A binding site that mixes hydrocarbon with charge poses a double problem: a partner must cover the nonpolar side chains without stranding the charged ones away from water. The site studied here, on a DUF261 domain-containing protein from Treponema, was of this kind, with aliphatic, aromatic, basic and acidic residues spread over helices and loops. The binder was a nanobody, numbered sequentially along its chain rather than by an antibody scheme. All structures and outcomes were model predictions, and none was tested experimentally.

Target sequence: MSKQDTIPKESRQRIMKNLGEYGCYFLSLVHMAERITGKRIDAVEVFVRVLEKKWVDEEATLLDPASVLGYMTGLNFTVRKDSEQYLPRQNEYEILQFVNGSYTHFVVGDGKGYVSYDPLGNSRTVAQGKCMGKRIFTQM

Starting nanobody: DVQLVESGGGLVQPGGSLRLSCAASESSFSNYFYAWYRQGPGEQRELVAVILPEGNAAYADSVKGRFTISRDNAKNMVYLLMSNLRPEDTAVYYCNRVLSKPWGQGTQVTVSS

Structure prediction before any mutation:
């Protein structure tokens, strides 16, 4: 099932400009949280909270993605890296890491081996690259 | 490149007001988030307010309703209007592009009777 992107294009561009490659990770988490809660989420307001809580470092690395997802959903998560072949269980959600040369891009998976949401739409990194691993979020 | 330059600090009585200014010297000012931070004696630097390129703003709970951040994209300026100041607002105030490492000298705000 394909979901319409609910995050405004201008907000996505601002987030990507300020976070670089981790902007797509962050935007993927916002989309995932919208799917979990069934509610629209203001990505810019969440980003301000991430800055306030220091869940991102000076190099714009997303240090605590589980807390970011927890804040948006009101639930508790842990996160781990796993292979691209791992299929998430009922209480798990996946972020896919694609690589194409030196480019890295994070997207939401559908749990069945396909991309369900790409913050950039039809990115070249997904189209021409390879999924090299996953971030698995486990609801506690 | 010329860094951010903060100004407008000073000594003010409780309940008073001050307006801080930040001059930024960079070619892409209008595309970035800017923020004011503050650091009190012996404390870590904390976020006070952030302003988006389109002018939307957010505030730390401790200053919400009393401080207003604004920007002028034509002049590459960021401002912080501080009202109803309290002694606990005493700090060096810094302006910076969000997630940027170079810090200016800051501007001292002292709220004392």
């Amino acid at each position: 099932m394909s979901k319409q992107d609910t995050i405004p294009k201008e907000s996505r561009q601002r987030i990507m400009k300020n976070l670089g490659e981790y902007g797509c990770y962050f935007l993927s988490l916002v989309h995932m949280a919208e799917r979990i809660t069934g509610k629209r989420i203001d990505a810019v307001e969440v980003f301000v909270r991430v800055l306030e809580k220091k869940w991102v470092d000076e190099e714009a690395t997303l240090l605590d993605p589980a807390s970011v997802l927890g804040y948006m959903t009101g639930l508790n998560f842990t996160v781990r890296k796993d292979s691209e072949q791992y299929l998430p269980r009922q209480n798990e959600y996946e972020i896919l890491q694609f690589v194409n040369g030196s480019y890295t891009h994070f997207v939401v998976g559908d749990g069945k081996g396909y991309v369900s949401y790409d913050p950039l739409g039809n990115s070249r990194t997904v189209a021409q690259g390879k999924c090299m691993g996953k971030r698995i979020f486990t609801q506690m | 490149d010329v860094q951010l330059v903060e100004s407008g600090g000073g000594l003010v009585q409780p309940g008073g007001s001050l307006r801080l200014s930040c001059a930024a010297s960079e070619s892409s000012f209008s595309n970035y988030f800017y923020a004011w931070y503050r650091q009190g004696p012996g404390e870590q630097r904390e976020l006070v307010a952030v302003i988006l390129p389109e002018g939307n703003a957010a505030y730390a709970d401790s200053v919400k309703g009393r401080f207003t951040i604004s920007r002028d994209n034509a002049k590459n300026m960021v401002y912080l209007l501080m009202s109803n100041l309290r002694p606990e607002d005493t700090a060096v105030y810094y302006c910076n592009r969000v997630l940027s490492k170079p810090w200016g000298q800051g501007t001292q705000v002292t709220v004392s009777s």

The starting design, which served as the first lead, met the target through all three CDRs and framework residue L47. Its contacts were mostly nonpolar, with salt bridges from binder E54 to target R14 and from binder K101 to target E58.

## Round 1: Y32->R

Binder Y32, in CDR1, grazed target K17. With arginine there, the variant was predicted to bind less strongly than the current lead. No reliable pose emerged. The replacement probably gave up a useful aromatic surface while bringing positive charge near the lysine.

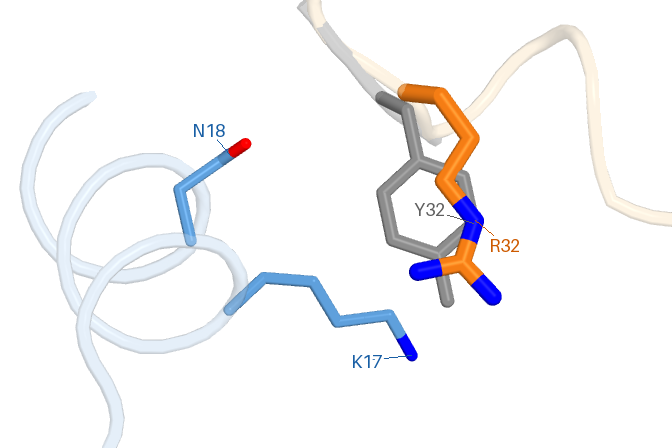
Y32->R is overlaid on the earlier pose near target K17 and N18, with the old side chain gray, the new one orange and target residues blue. These views use one predicted model apiece and draw its polar contacts as dashes; the text follows the consensus of the predictions, so the two can differ.

## Round 2: V50->K

Binder V50, in CDR2, rested against target V48. The computed effect of lysine was unfavorable. The complex could not be placed with confidence, perhaps because a long, charged side chain fitted poorly where a compact one had met hydrocarbon.

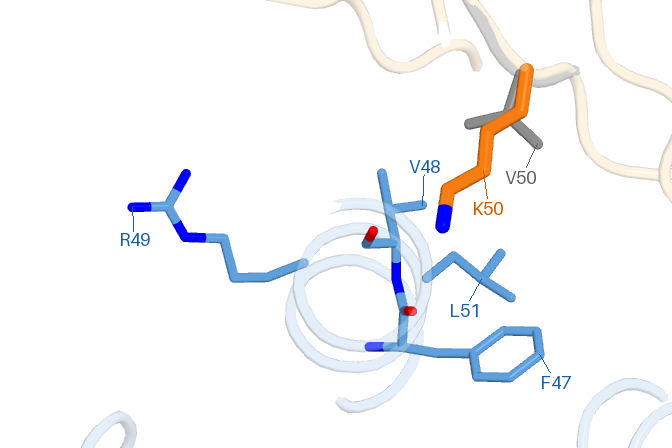
V50->K is overlaid on the earlier pose beside target F47, V48, R49 and L51.

## Round 3: F33->E

The ring of binder F33, in CDR1, lay against target R14, N18 and F47. In the model, F33->E appeared to impair binding. The pose became uncertain, suggesting that a possible charge pair with R14 could not compensate for the lost ring.

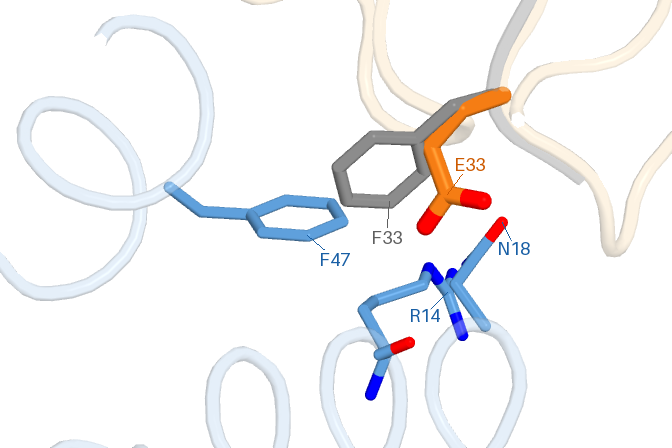
F33->E is overlaid on the earlier pose with target R14, N18 and F47.

## Round 4: V50->L

Binder V50, still in contact with target V48, was changed to leucine. Relative to the current lead, this weakened the predicted association. Again there was no dependable pose. Since leucine kept the nonpolar character, size or branching seemed to matter here.

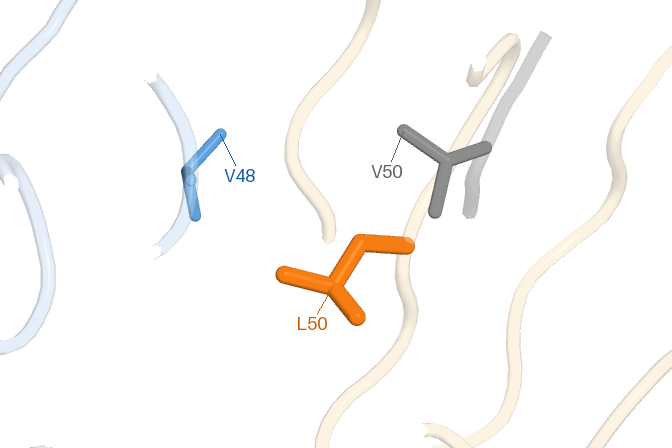
V50->L is shown beside target V48.

## Round 5: N31->R

Binder N31, in CDR1, made only light contact with target R14 and K17. The arginine variant was expected to bind less strongly than the current lead. The model settled on no convincing arrangement, and repulsion from the two basic target residues was a plausible cause.

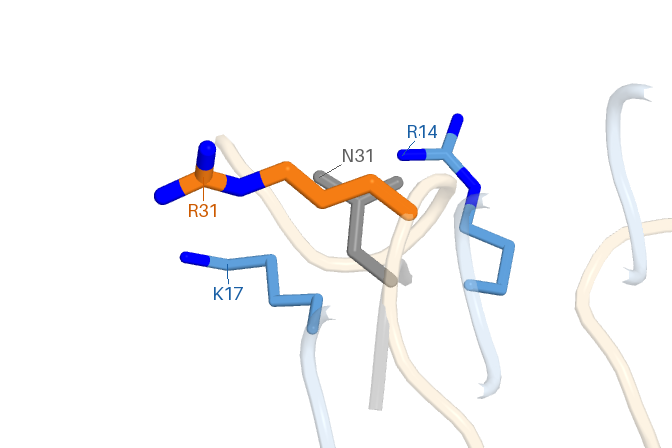
N31->R is shown with target R14 and K17.

## Round 6: S28->D

Binder S28, in CDR1, had no lasting contact with the target. Aspartate at this position was computed to be favorable, and the variant became the current lead. D28 formed a salt bridge with target K17, and binder Y32 settled against the same lysine. The charge pair probably helped anchor CDR1 to this basic stretch of helix.

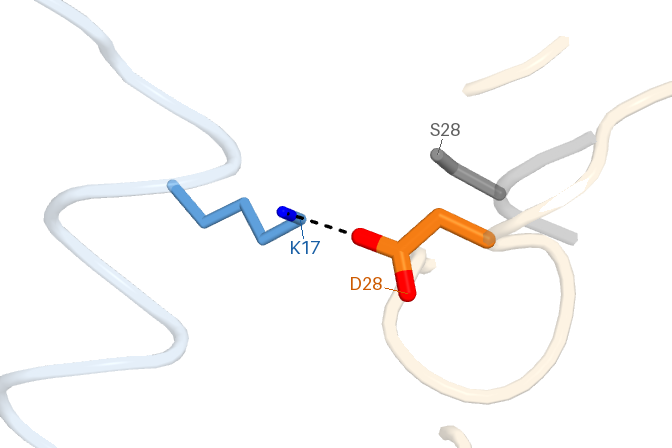
S28->D is shown with target K17.

## Round 7: A58->M

Binder A58, in CDR2, sat against target V48. A58->M appeared to impair modelled binding severely. No trustworthy pose remained, most likely because methionine needed more room than this close approach allowed.

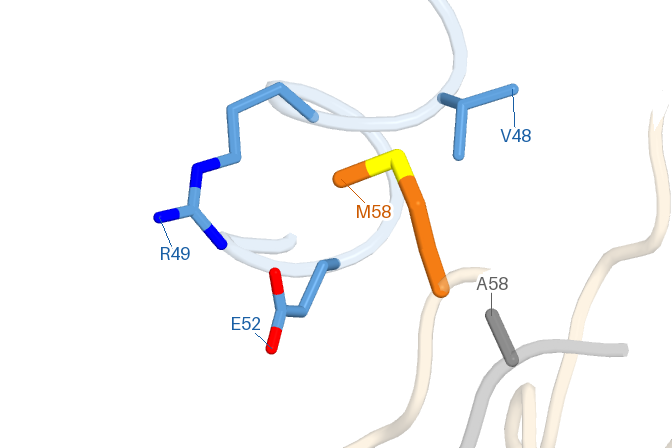
A58->M is shown near target V48, R49 and E52.

## Round 8: L99->F

Binder L99, in CDR3, touched target L51, V56 and A60. Phenylalanine strengthened the predicted association and joined D28 in the current lead.

The ring kept those partners and also reached target N18, L19, F47 and E58. Elsewhere, binder N31 gained a backbone hydrogen bond to target N18 and binder F33 reached target I15, while binder L47 lost contact with target E52. The broader side chain apparently filled a largely nonpolar recess that leucine had occupied only in part.

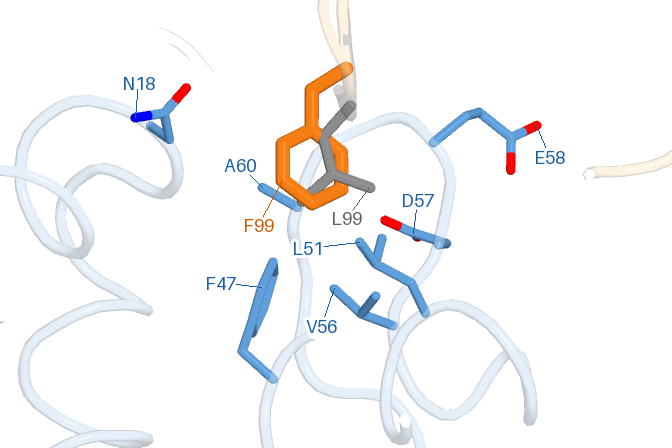
L99->F is shown among target N18, F47, L51, V56, D57, E58 and A60.

## Round 9: N31->Q

Binder N31 now hydrogen-bonded to target R14, lay against K17 and made its backbone bond to N18. The glutamine variant was predicted to bind about as strongly as the current lead, and was not adopted. The K17 contact and backbone bond survived, but the bond to R14 disappeared, as did the contact of binder F33 with target I15. The side-chain hydrogen bond therefore seemed dispensable.

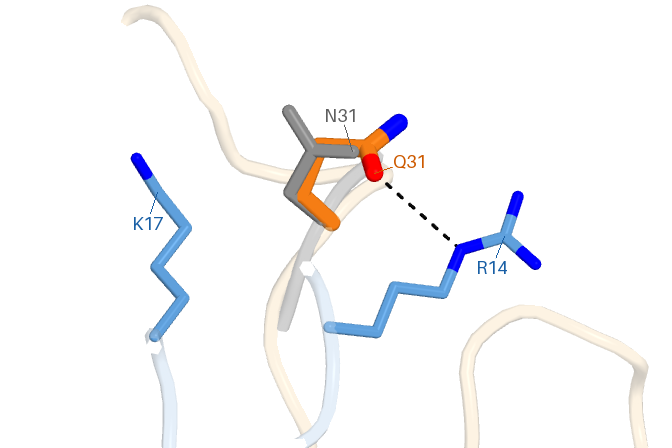
N31->Q is shown with target R14 and K17.

## Round 10: L52->G

Binder L52, in CDR2, leaned on target V44 and V48. The computed effect of glycine was strongly favorable, and G52 was carried forward with D28 and F99.

Glycine itself only brushed V48. Binder F33, however, left target R14 and gained target V44, V48 and L51, while binder A58 parted from V48. Leucine had probably been obstructing the ring's access to this nonpolar face, although added backbone freedom may also have helped. A side chain could thus make reasonable contacts of its own and still stand in the way of a closer fit.

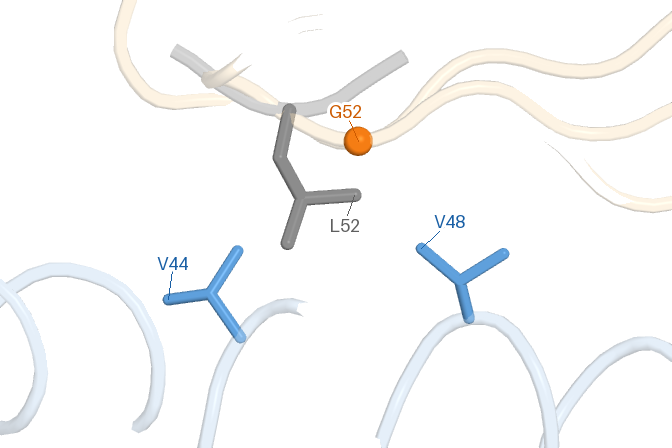
L52->G is shown beside target V44 and V48.

## Round 11: F33->L

Binder F33 now touched target I15, N18, V44, F47, V48 and L51, with a backbone hydrogen bond to N18. Leucine appeared to impair predicted binding sharply. It retained the backbone bond but touched only N18 and F47, while binder E54 traded one acidic target neighbor, D42, for another, E10. Hydrophobicity alone was evidently insufficient without the reach of the ring.

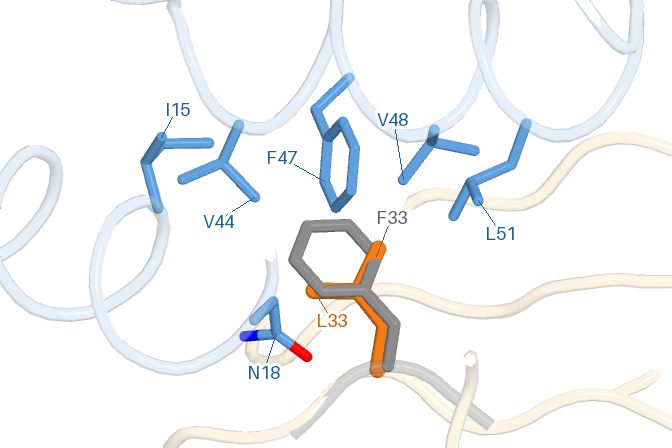
F33->L is shown among target I15, N18, V44, F47, V48 and L51.

## Round 12: S30->P

Binder S30, in CDR1, skimmed target R14. Proline left the modelled association essentially unaltered, so serine stayed. The contact remained just as faint, suggesting a peripheral position that tolerated a more rigid backbone without profiting from it.

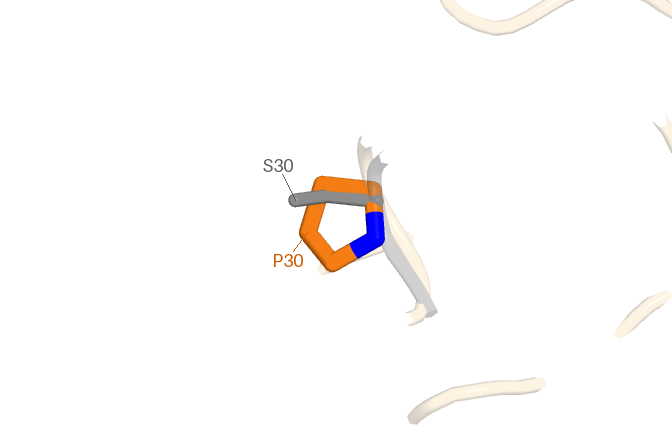
S30->P is shown with no target residue close enough to be drawn.

## Round 13: N56->K

Binder N56, in CDR2, lay against target E45. The lysine variant was expected to bind about as well as the current lead, which was retained. Lysine formed a salt bridge with E45 and touched target V48, but also approached the positive target R49. Attraction and repulsion may have roughly cancelled.

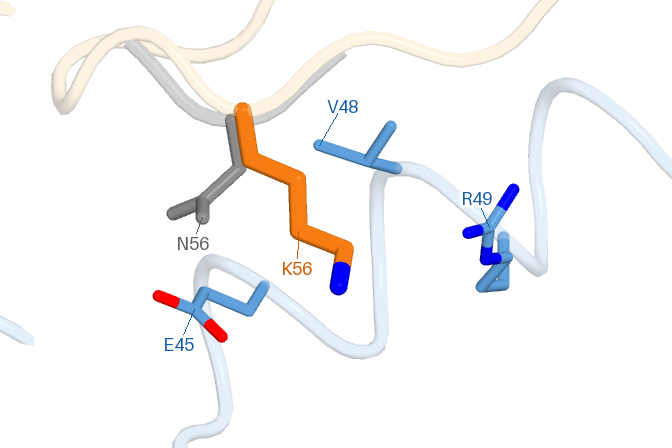
N56->K is shown with target E45, V48 and R49.

## Round 14: Y59->I

Binder Y59, in CDR2, had only a glancing contact with target E52. Isoleucine had no appreciable computed effect and was not kept. It met E52 just as lightly, so neither side chain seemed to contribute much to the interface.

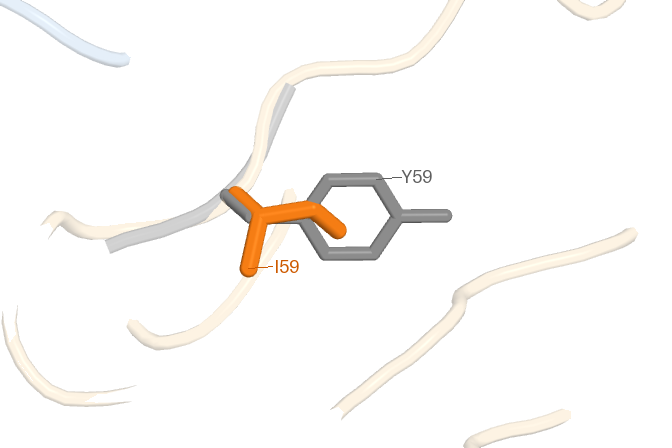
Y59->I is shown with no target residue near enough to be drawn.

## Round 15: Y32->Q

Binder Y32 rested against target K17. In the model, Y32->Q appeared to impair binding. Glutamine only grazed target K17 and N18, and the rest of CDR1 loosened: D28 packed less closely with K17, N31 lost its backbone bond to N18, and F33 lost target I15. A new contact between binder V50 and target E52 did not make up for this. Together with the arginine result, this suggested that the tyrosine ring helped seat the whole loop.

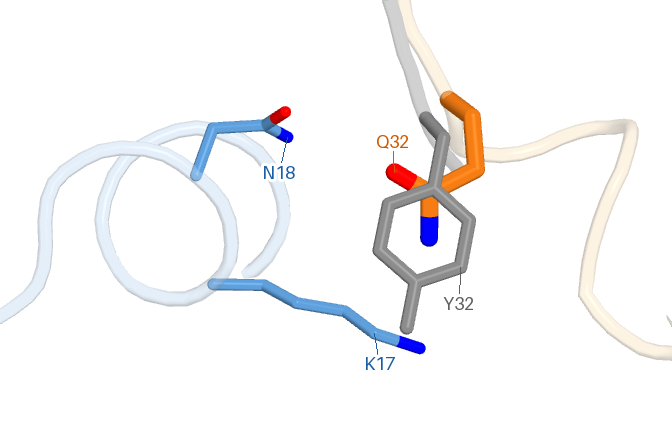
Y32->Q is shown with target K17 and N18.

## Round 16: F33->W

Binder F33, lying among target I15, N18, V44, F47, V48 and L51, was enlarged to tryptophan. This weakened the predicted association relative to the current lead.

The indole kept all those neighbors and added target R14. Binder Y32 also reached target N18, and binder L47 and V50 reached target E52. Yet the backbone hydrogen bond from position 33 to N18 was lost, possibly because the larger ring displaced the main chain. More contact did not amount to a better fit.

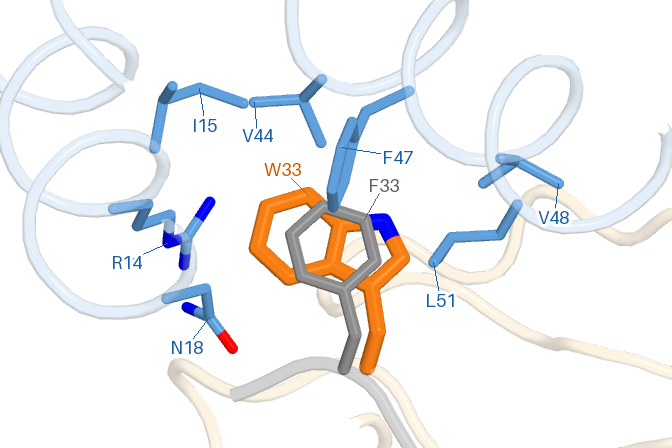
F33->W is shown among target R14, I15, N18, V44, F47, V48 and L51.

## Round 17: N31->D

Binder N31 touched and hydrogen-bonded to target R14, with its backbone bonded to target N18. The aspartate variant was predicted to bind about as strongly as the current lead, so asparagine remained. D31 kept the backbone bond and formed salt bridges with target R14 and K17, while binder D28 lost its packing against K17. The new charge pairs may have added little because D28 and E54 of the binder already served those residues.

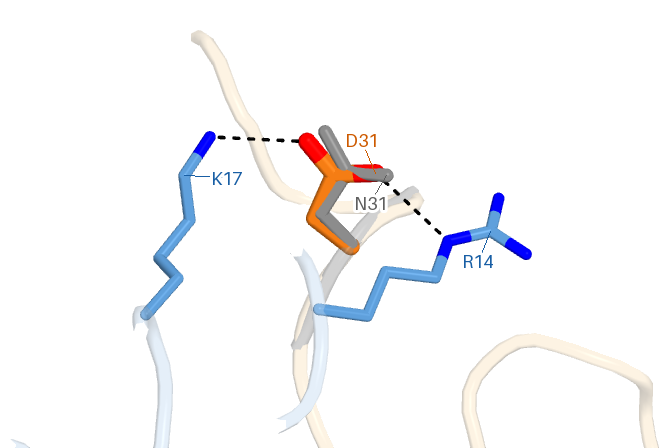
N31->D is shown with target R14 and K17.

## Round 18: F33->Q

Binder F33, with its contacts to target I15, N18, V44, F47, V48 and L51, was exchanged for glutamine. The computed effect was strongly unfavorable. No credible pose was found, presumably because a flexible polar amide could not replace a ring on this largely nonpolar surface.

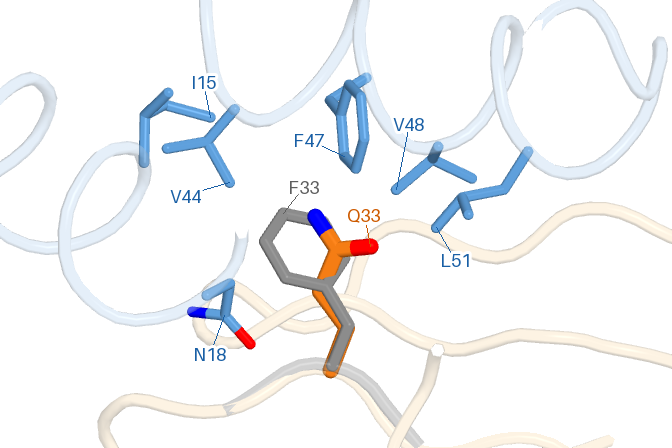
F33->Q is overlaid on the earlier pose among target I15, N18, V44, F47, V48 and L51.

## What the target wanted from a binder

The best design overall was the lead from round 10, carrying S28->D + L52->G + L99->F. It was predicted to bind far better than the start, with a confidently modelled interface.

Final nanobody: DVQLVESGGGLVQPGGSLRLSCAASESDFSNYFYAWYRQGPGEQRELVAVIGPEGNAAYADSVKGRFTISRDNAKNMVYLLMSNLRPEDTAVYYCNRVFSKPWGQGTQVTVSS

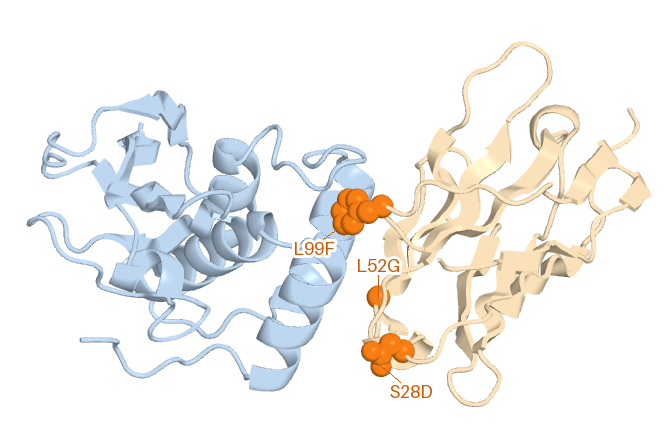
The whole final complex is shown with the target pale blue, the binder pale orange and the side chains that differ from the start as orange spheres.

The predictions favored an interface built on two binder phenylalanines. F33 covered the target surface formed by I15, V44, F47, V48 and L51, with its backbone bonded to N18, while F99 extended the coverage to target L19, V56 and A60. Phenylalanine outperformed every alternative tried at either position. Around this core, the models preferred small binder residues in CDR2: glycine at 52, apparently making way for F33, valine at 50 and alanine at 58.

At the basic edge formed by target R14 and K17, they favored aspartate at binder position 28 and tyrosine at 32, with E54 pairing with R14 in the final model. Position 31 accepted asparagine, glutamine or aspartate, and the replacements tried at 30, 56 and 59 made little difference. The changes to avoid, by these predictions, were arginine at binder positions 31 or 32, loss of the ring at 32, added bulk at 50 or 58, and a polar, smaller or larger side chain at 33.